The target was the MIB/HERC2 domain of the E3 ubiquitin-protein ligase hecd-1 from Caenorhabditis elegans.

Target sequence: RSRGSYKISESKSKVVRGKDWRWEDQDGGEGKFGRITSPPESGWVDVTWDNGNANSYRFGANGNFDIERVTST

Starting minibinder sequence: SEKEYEEIRKLAAKQVEELRKLGLNEKQLNHFAQNVKYILKNKPPEEALELVNETFADWVARALAALAAAAQ

The predicted pose of the binder on its target:
């Protein structure tokens, strides 16, 4: 099976709110999806949510996860 | 009350300047400012103040980690 180009890894960049989420419905609500839009830097990433909101979130910084990757889709 | 929210906004403005001094870029500062706005929209003043300060501490730690990485 032909693997797509590196820039089409949207399923690998797909996220949901994580165990330390503290941002109410900034993501659009529990179970809503967003996509990572930056390389990780010191445990932080930028995310754009499907509802159009965008921000920076902890992805491992000091052991905290505002977001978590979705690996089953 | 509106007065309590205004005091938190003044605090956050000072926090933005501190983060700028620590080397955060305008995109990052805008993200912090957006989070302050979101907190004030969704939380009563006591909870808002607590979360604003907690968020600031996280952004400070972020900035310090970036400086440490740059220093080799």
């Amino acid at each position: 099976r032909s693997r797509g180009s590196y820039k089409i890894s949207e399923s690998k960049s797909k996220v949901v709110r994580g165990k330390d989420w503290r941002w109410e419905d900034q993501d659009g609500g529990e179970g809503k999806f967003g996509r990572i839009t930056s390389p990780p830097e010191s445990g932080w990433v930028d995310v754009t949510w499907d509802n159009g909101n965008a921000n920076s979130y902890r992805f491992g910084a000091n052991g905290n996860f505002d977001i978590e990757r979705v690996t089953s889709t | 009350s509106e007065k309590e929210y205004e005091e938190i906004r003044k605090l956050a403005a000072k926090q933005v300047e501190e983060l700028r001094k620590l080397g955060l870029n305008e995109k990052q500062l805008n993200h912090f400012a957006q989070n302050v706005k979101y907190i004030l929209k969704n939380k009563p003043p006591e909870e808002a103040l607590e979360l604003v300060n907690e968020t600031f501490a996280d952004w400070v730690a972020r900035a310090l980690a970036a400086l440490a990485a740059a220093a080799q």

All structures and outcomes described here were computed rather than measured, and remain unverified predictions.

## Mutant 1

The first mutation was H to N at position 31, in the binder's second helix, where histidine lay against target N55 and hydrogen-bonded to N55 and S56. The predicted affinity roughly equalled that of the starting design, which remained the current lead. Asparagine kept these contacts except the bond to the S56 backbone, suggesting that a smaller polar residue could do much the same job.

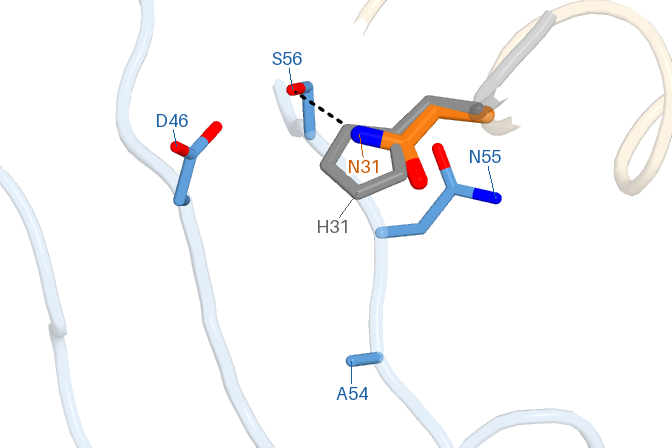
H to N at position 31 (old side chain gray, new orange), with target D46, A54, N55 and S56 in blue. Each close-up shows one of several predicted models, with close polar atoms joined by dashes; the text goes by what most predictions agree on, which may be fewer bonds.

## Mutant 2

This mutant combined N to S at position 25, W to Y at position 59 and A to V at position 66. Binder N25, in a loop, had no stable target contact; in the third helix, W59 rested on target W44 and A66 grazed target S42. The binding outlook was likely positive, and the mutant became the current lead.

Y59 kept the packing and added a hydrogen bond to target S56, V66 packed against target E41, and S25 stayed uninvolved. The new hydroxyl and the larger valine may both have helped.

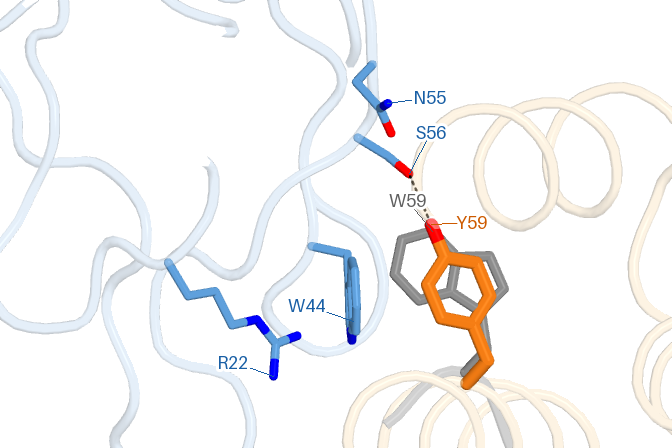
W to Y at position 59, with target R22, W44, N55 and S56.

## Mutant 3

D to E at position 58 came with two reversions, Y to W at position 59 and V to A at position 66. Binder D58, in the third helix, formed salt bridges with target R22 and R58 and touched W44. In the model, the combination seemed to diminish affinity sharply.

E58 kept the salt bridges but left target W44, while the reversions undid the bond to S56 and the packing on E41. The longer acid's share of the loss was unclear.

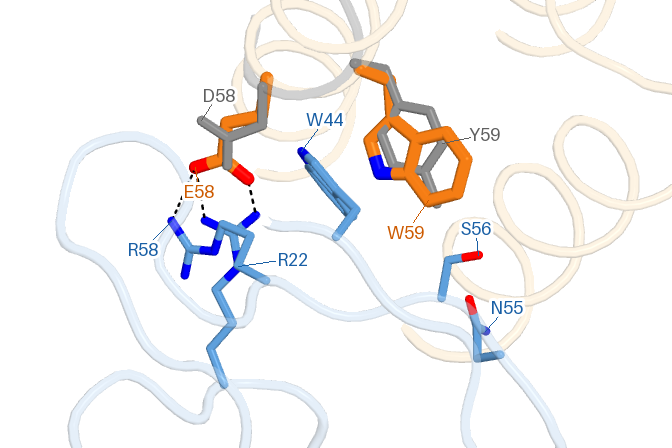
D to E at position 58 and Y to W at position 59, with target R22, W44, S56 and R58.

## Mutant 4

Next came H to Q at position 31, Y to F at position 38 and V to E at position 66. Binder H31 engaged target N55 and S56, and V66 touched target E41; Y38, in the second helix, lay on target Q26 and bonded to the D25 backbone. With these mutations, the binder was expected to bind less tightly than the current lead.

Q31 bonded to target D46, and F38 spread over target W23, E24 and Q26. E66 sat near target E41, so charge repulsion was one plausible cost.

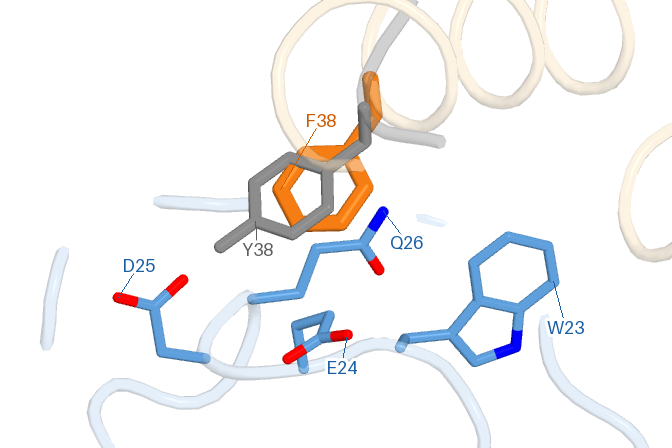
Y to F at position 38, with target W23, E24, D25 and Q26.

## Mutant 5

Y to R at position 38 alone replaced the ring beside target D25 and Q26. Predicted affinity went down slightly. Arginine formed a salt bridge with D25, but binder I39 left target W23, and binder Q34 and Y59 lost their hydrogen bonds to the target. The added charge pairing apparently did not quite repay these losses.

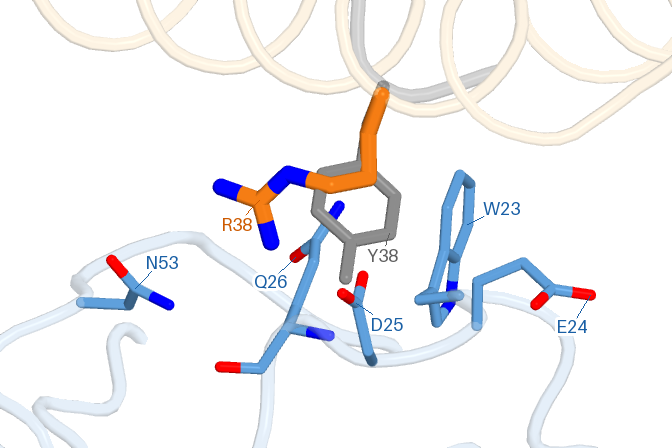
Y to R at position 38, with target W23, D25 and Q26.

## Mutant 6

H to N at position 31 returned alongside K to N at position 43 and T to V at position 55. The binder's loop residue K43 formed a salt bridge with target E24, and its T55 rested on target W23. Should the binder carry all three, the model indicated, its affinity would fall.

V55 still touched target W23, but N43 made only a hydrogen bond to target E24, and N31 missed the target's S56 backbone. Weaker polar contacts may have added up.

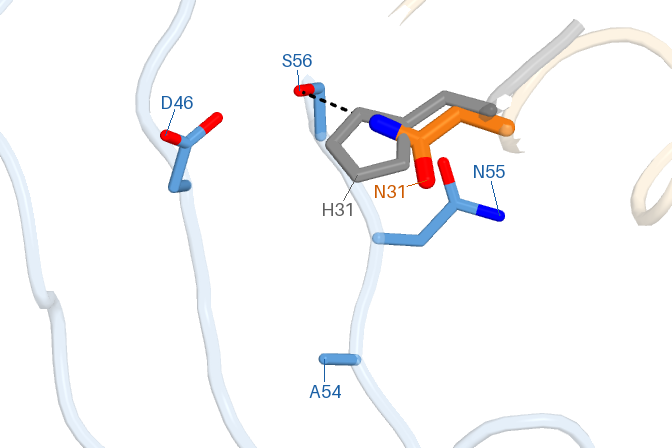
H to N at position 31, with target N55 and S56.

## Mutant 7

The second helix received Q to E at position 28, N to K at position 35 and Y to F at position 38. Binder Q28 brushed target E41, while N35 lay on target W23 and hydrogen-bonded to Q26 and N55. The computed affinity trailed that of the current lead.

K35 reached the target's S56 backbone but lost Q26, F38 lay on target D25 and Q26, and E28 put a negative charge near target E41. Repulsion or the altered bonding at position 35 could have been responsible.

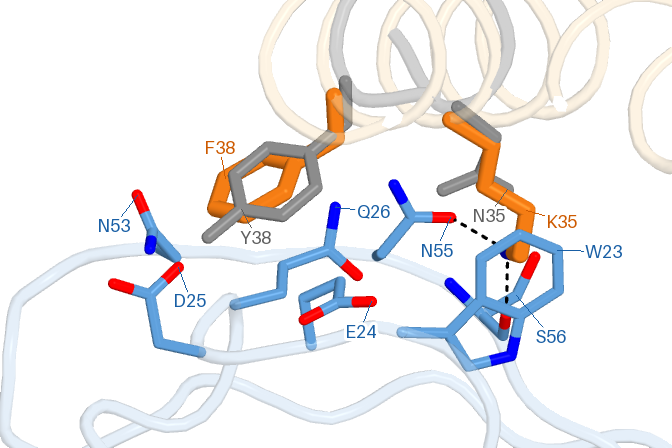
N to K at position 35 and Y to F at position 38, with target W23, Q26, N55 and S56.

## Mutant 8

H to K at position 31 changed only the residue facing target N55 and S56. The predicted binding outlook was strongly negative. Lysine gained a salt bridge with target D46 but lost the S56 backbone bond, and binder Q34, N35 and Y59 also lost hydrogen bonds. A long, charged side chain probably disturbed a network that had accommodated the short asparagine.

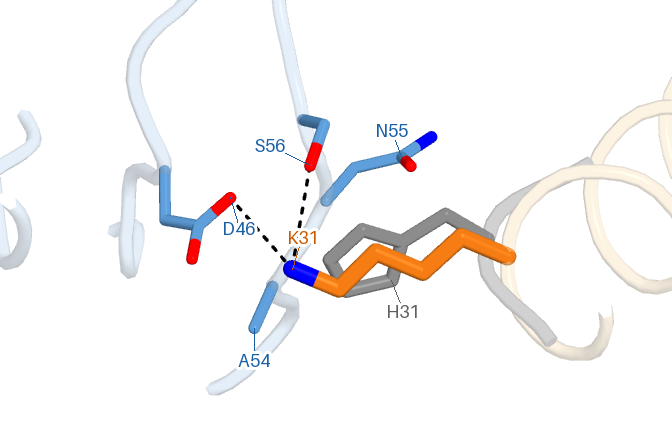
H to K at position 31, with target D46, N55 and S56.

## Mutant 9

This mutant carried N to Y at position 35, E to W at position 54 and A to Y at position 61. Binder N35 sat among target W23, Q26 and N55, whereas E54 and A61 only skimmed target R22 and N62, respectively. The set seemed to diminish modelled affinity greatly.

W54 and Y61 remained peripheral. Y35 packed widely, reaching target Y57, but lost the asparagine's hydrogen bonds, and binder H31 stopped bonding to target S56. The ring may have crowded this polar site.

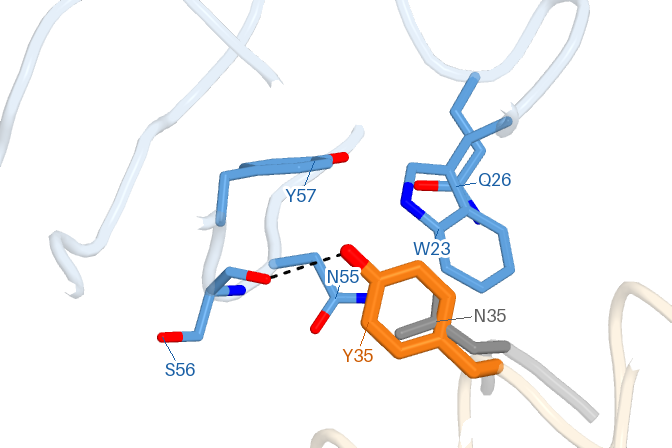
N to Y at position 35, with target W23, Q26, N55, S56 and Y57.

## Mutant 10

The mutations were I to W at position 39, D to N at position 58 and Y to M at position 59. Binder I39 touched target W23, while D58 and Y59 both met target W44. The binder was expected to bind less tightly.

It shifted on the target, leaving N58 and M59 without stable contacts and W39 just reaching target E24. Removing the charge at 58 together with packing on both target tryptophans probably loosened its anchoring.

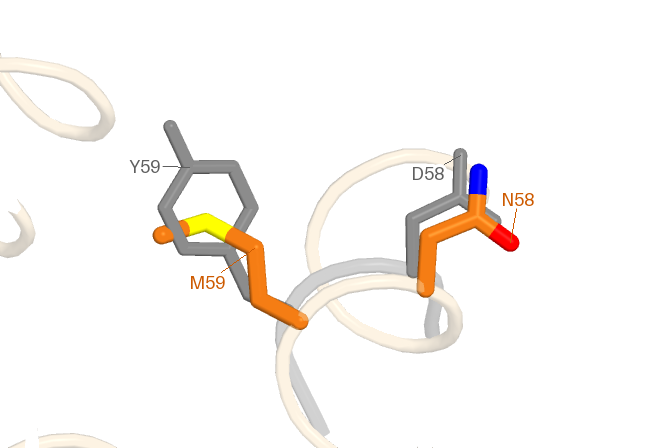
D to N at position 58 and Y to M at position 59, with the old binder overlaid on the new pose.

## Mutant 11

Y to L at position 59 replaced the ring that lay on target W44 and bonded to S56. Predicted affinity went down steeply. Leucine still touched W44 but could not make the hydrogen bond, and binder H31, Q34 and K43 lost polar contacts too. Hydrophobicity alone was apparently insufficient here.

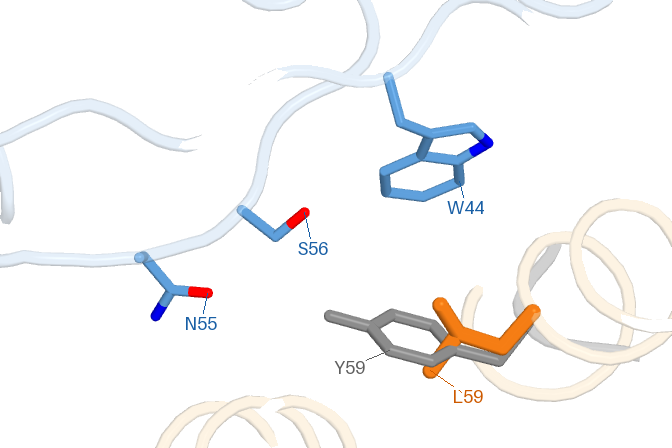
Y to L at position 59, with target W44, N55 and S56.

## Mutant 12

H to S at position 31 and Y to F at position 38, facing target N55 and Q26 respectively, joined L to K at position 51, which had no lasting target contact. Were the binder to carry these, its predicted affinity would hold about steady, so the current lead stayed.

S31 bonded to target N55, F38 covered target E24 through Q26, and K51 remained free. A small polar residue again seemed tolerable at 31, although opposing effects could have cancelled.

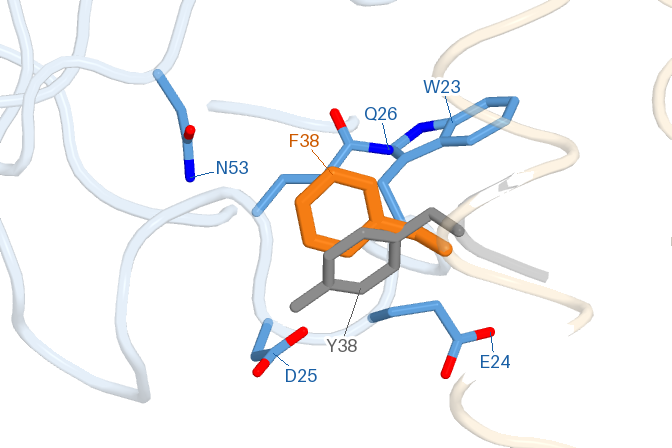
Y to F at position 38, with target E24, D25 and Q26.

## Mutant 13

Y to F at position 38 now stood alone, removing the hydroxyl from the residue that bonded to the target's D25 backbone. The predicted affinity slightly exceeded that of the current lead, and the mutation was carried forward.

F38 packed against target W23 and E24 as well as Q26, suggesting that broader packing was worth more than the hydrogen bond. Accompanying mutations may have masked this small benefit earlier.

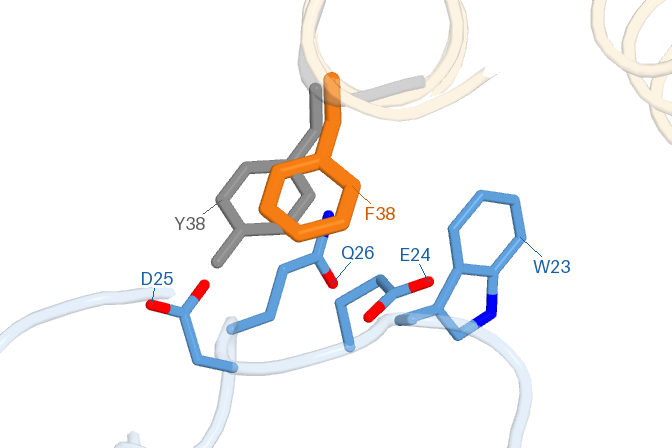
Y to F at position 38, with target W23, E24, D25 and Q26.

## Mutant 14

Next were K to E at position 27, N to Q at position 53 and Y to F at position 59. Binder K27, in the second helix, formed a salt bridge with target D46, binder N53 had no regular partner, and Y59 engaged target W44 and S56. The computed binding outlook was severely negative.

E27 faced D46 with a like charge, F59 kept W44 but lost the S56 bond, and Q53 stayed free. Charge reversal was a likely cause, though inseparable from the loss of the hydroxyl.

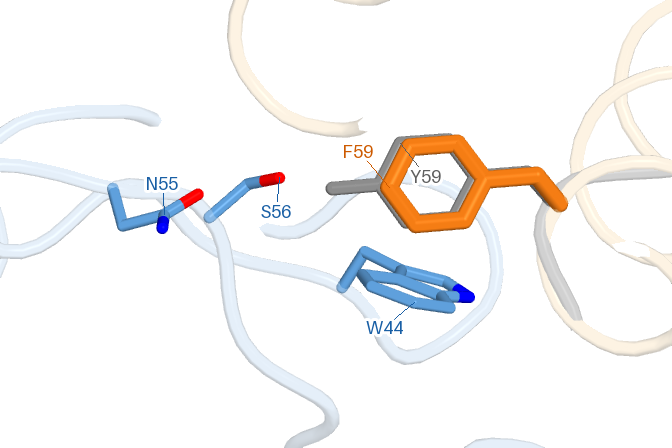
Y to F at position 59, with target W44, N55 and S56.

## Mutant 15

The third helix received E to L at position 54, D to I at position 58 and R to I at position 62. In the current lead, E54 paired with target R22 and D58 with target R58, while R62 lay on target W44 and bonded to S56. The mutations seemed to diminish predicted affinity drastically.

The binder could not be placed reliably, so its new contacts were unknown. Stripping away the acids facing the target's arginines plausibly contributed.

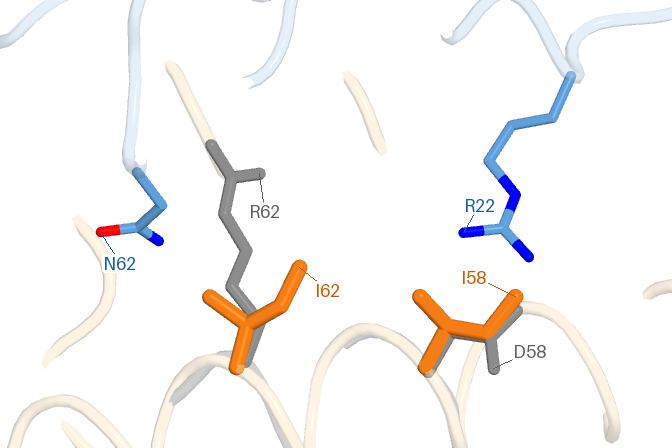
D to I at position 58 and R to I at position 62, with target R22 and N62 and the old binder overlaid on the new pose.

## Mutant 16

F to M at position 38 came with E to K at position 50 and N to Q at position 53. Binder F38 covered target W23, E24 and Q26; the other two, in the third helix, made no persistent target contact. The binder was expected to bind more tightly, and this mutant became the current lead.

M38 touched the same residues, K50 and Q53 stayed unengaged, and binder Q34 and Y59 lost their hydrogen bonds. Flexible methionine may have fitted better, but the contacts did not explain the gain.

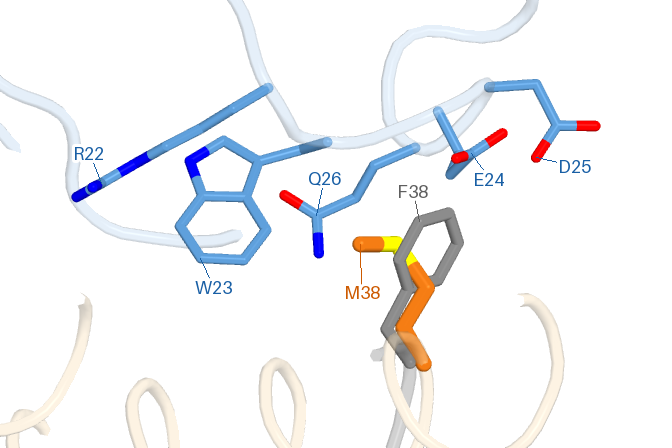
F to M at position 38, with target W23, E24 and Q26.

## Mutant 17

R to K at position 20, N to K at position 30 and K to N at position 41 altered residues in the first two helices that lacked stable target contacts. Predicted affinity stayed about the same, and the current lead was kept. The replacements did not engage the target either, which probably explained the indifference.

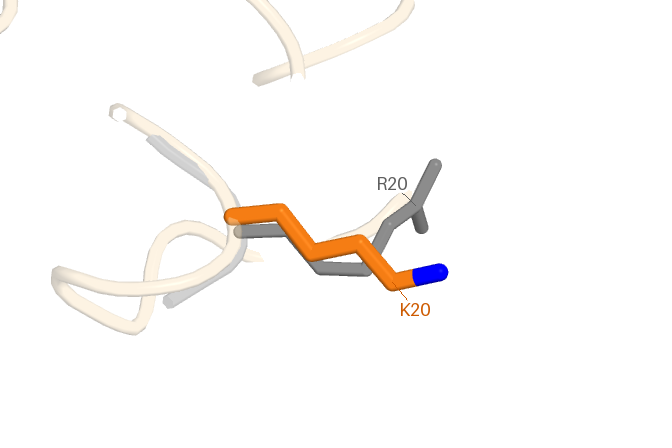
R to K at position 20 of the binder.

## Mutant 18

This mutant combined D to Y at position 58, V to N at position 66 and A to G at position 69. Binder D58 bridged target R22 and R58, V66 touched target E41, and A69 had no steady partner. Should the binder carry these, its affinity was predicted to fall sharply.

No dependable bound arrangement emerged. Losing the acid at 58 was again a suspect, although glycine can also destabilize a helix.

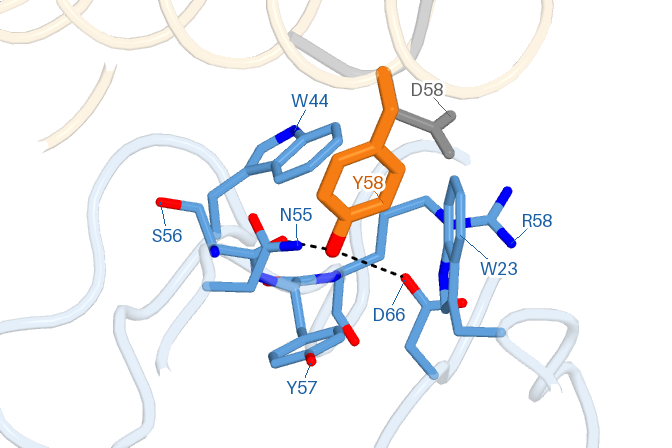
D to Y at position 58, with target W23, W44 and R58 and the old binder overlaid on the new pose.

## Mutant 19

The mutations were K to H at position 27, T to L at position 55 and R to W at position 62. The old residues met target D46, W23, and W44 with S56, respectively. The predicted affinity about equalled that of the current lead, which was retained.

H27 hydrogen-bonded to target D46, L55 stayed on target W23, and W62 packed against target W44 and S56 while bonding to E41. Keeping the same partners through different chemistry may have preserved the balance.

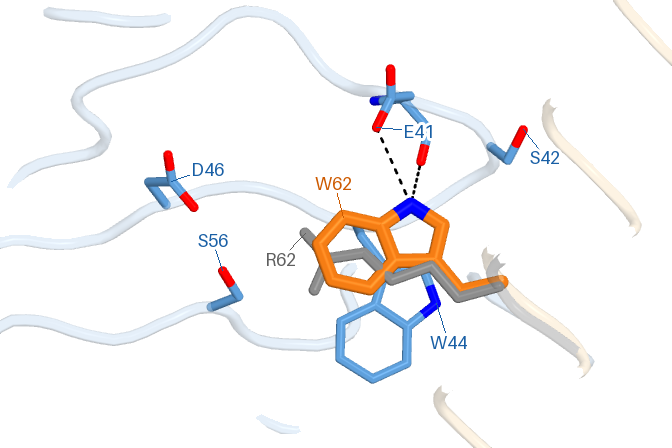
R to W at position 62, with target E41, W44 and S56.

## What the predictions favored

Mutant 16 was the best design overall, with a confidently modelled interface and far better predicted binding than the start. It carried N to S at position 25, Y to M at 38, E to K at 50, N to Q at 53, W to Y at 59 and A to V at 66.

Final sequence: SEKEYEEIRKLAAKQVEELRKLGLSEKQLNHFAQNVKMILKNKPPEEALKLVQETFADYVARALAVLAAAAQ

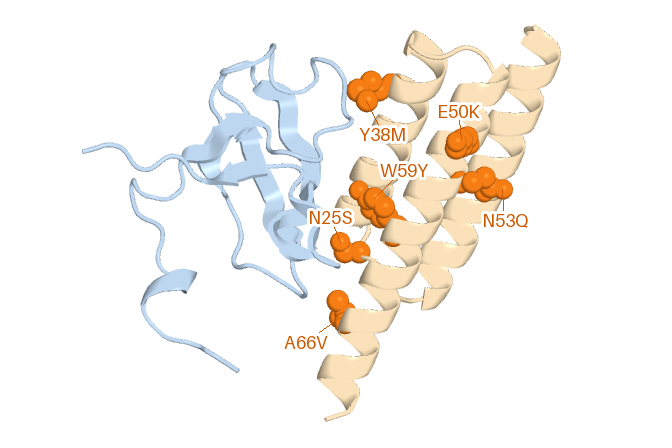
The final complex, with the target pale blue, the binder pale orange and side chains that differ from the start as orange spheres.

Along the binder's second helix, the predictions favored a positive charge or hydrogen-bond donor at 27 for target D46, histidine or a small polar residue at 31 for target N55 and S56, and asparagine at 35 for target Q26 and N55. At 38, they preferred phenylalanine or methionine spread over target W23, E24 and Q26. Binder I39 and T55 added packing on target W23, and K43 paired with target E24.

Along the third helix, they favored aspartate at 58 for target R22 and R58, and tyrosine at 59 and arginine or tryptophan at 62 against target W44. Valine suited 66, beside target E41. Only positions 31, 38 and 59 were mutated alone, so the other preferences were less certain.

The predictions disfavored lysine at 31 and leucine at 59, as well as combinations that removed the acid at 58, enlarged residue 35, or placed negative charge beside target E41 or D46.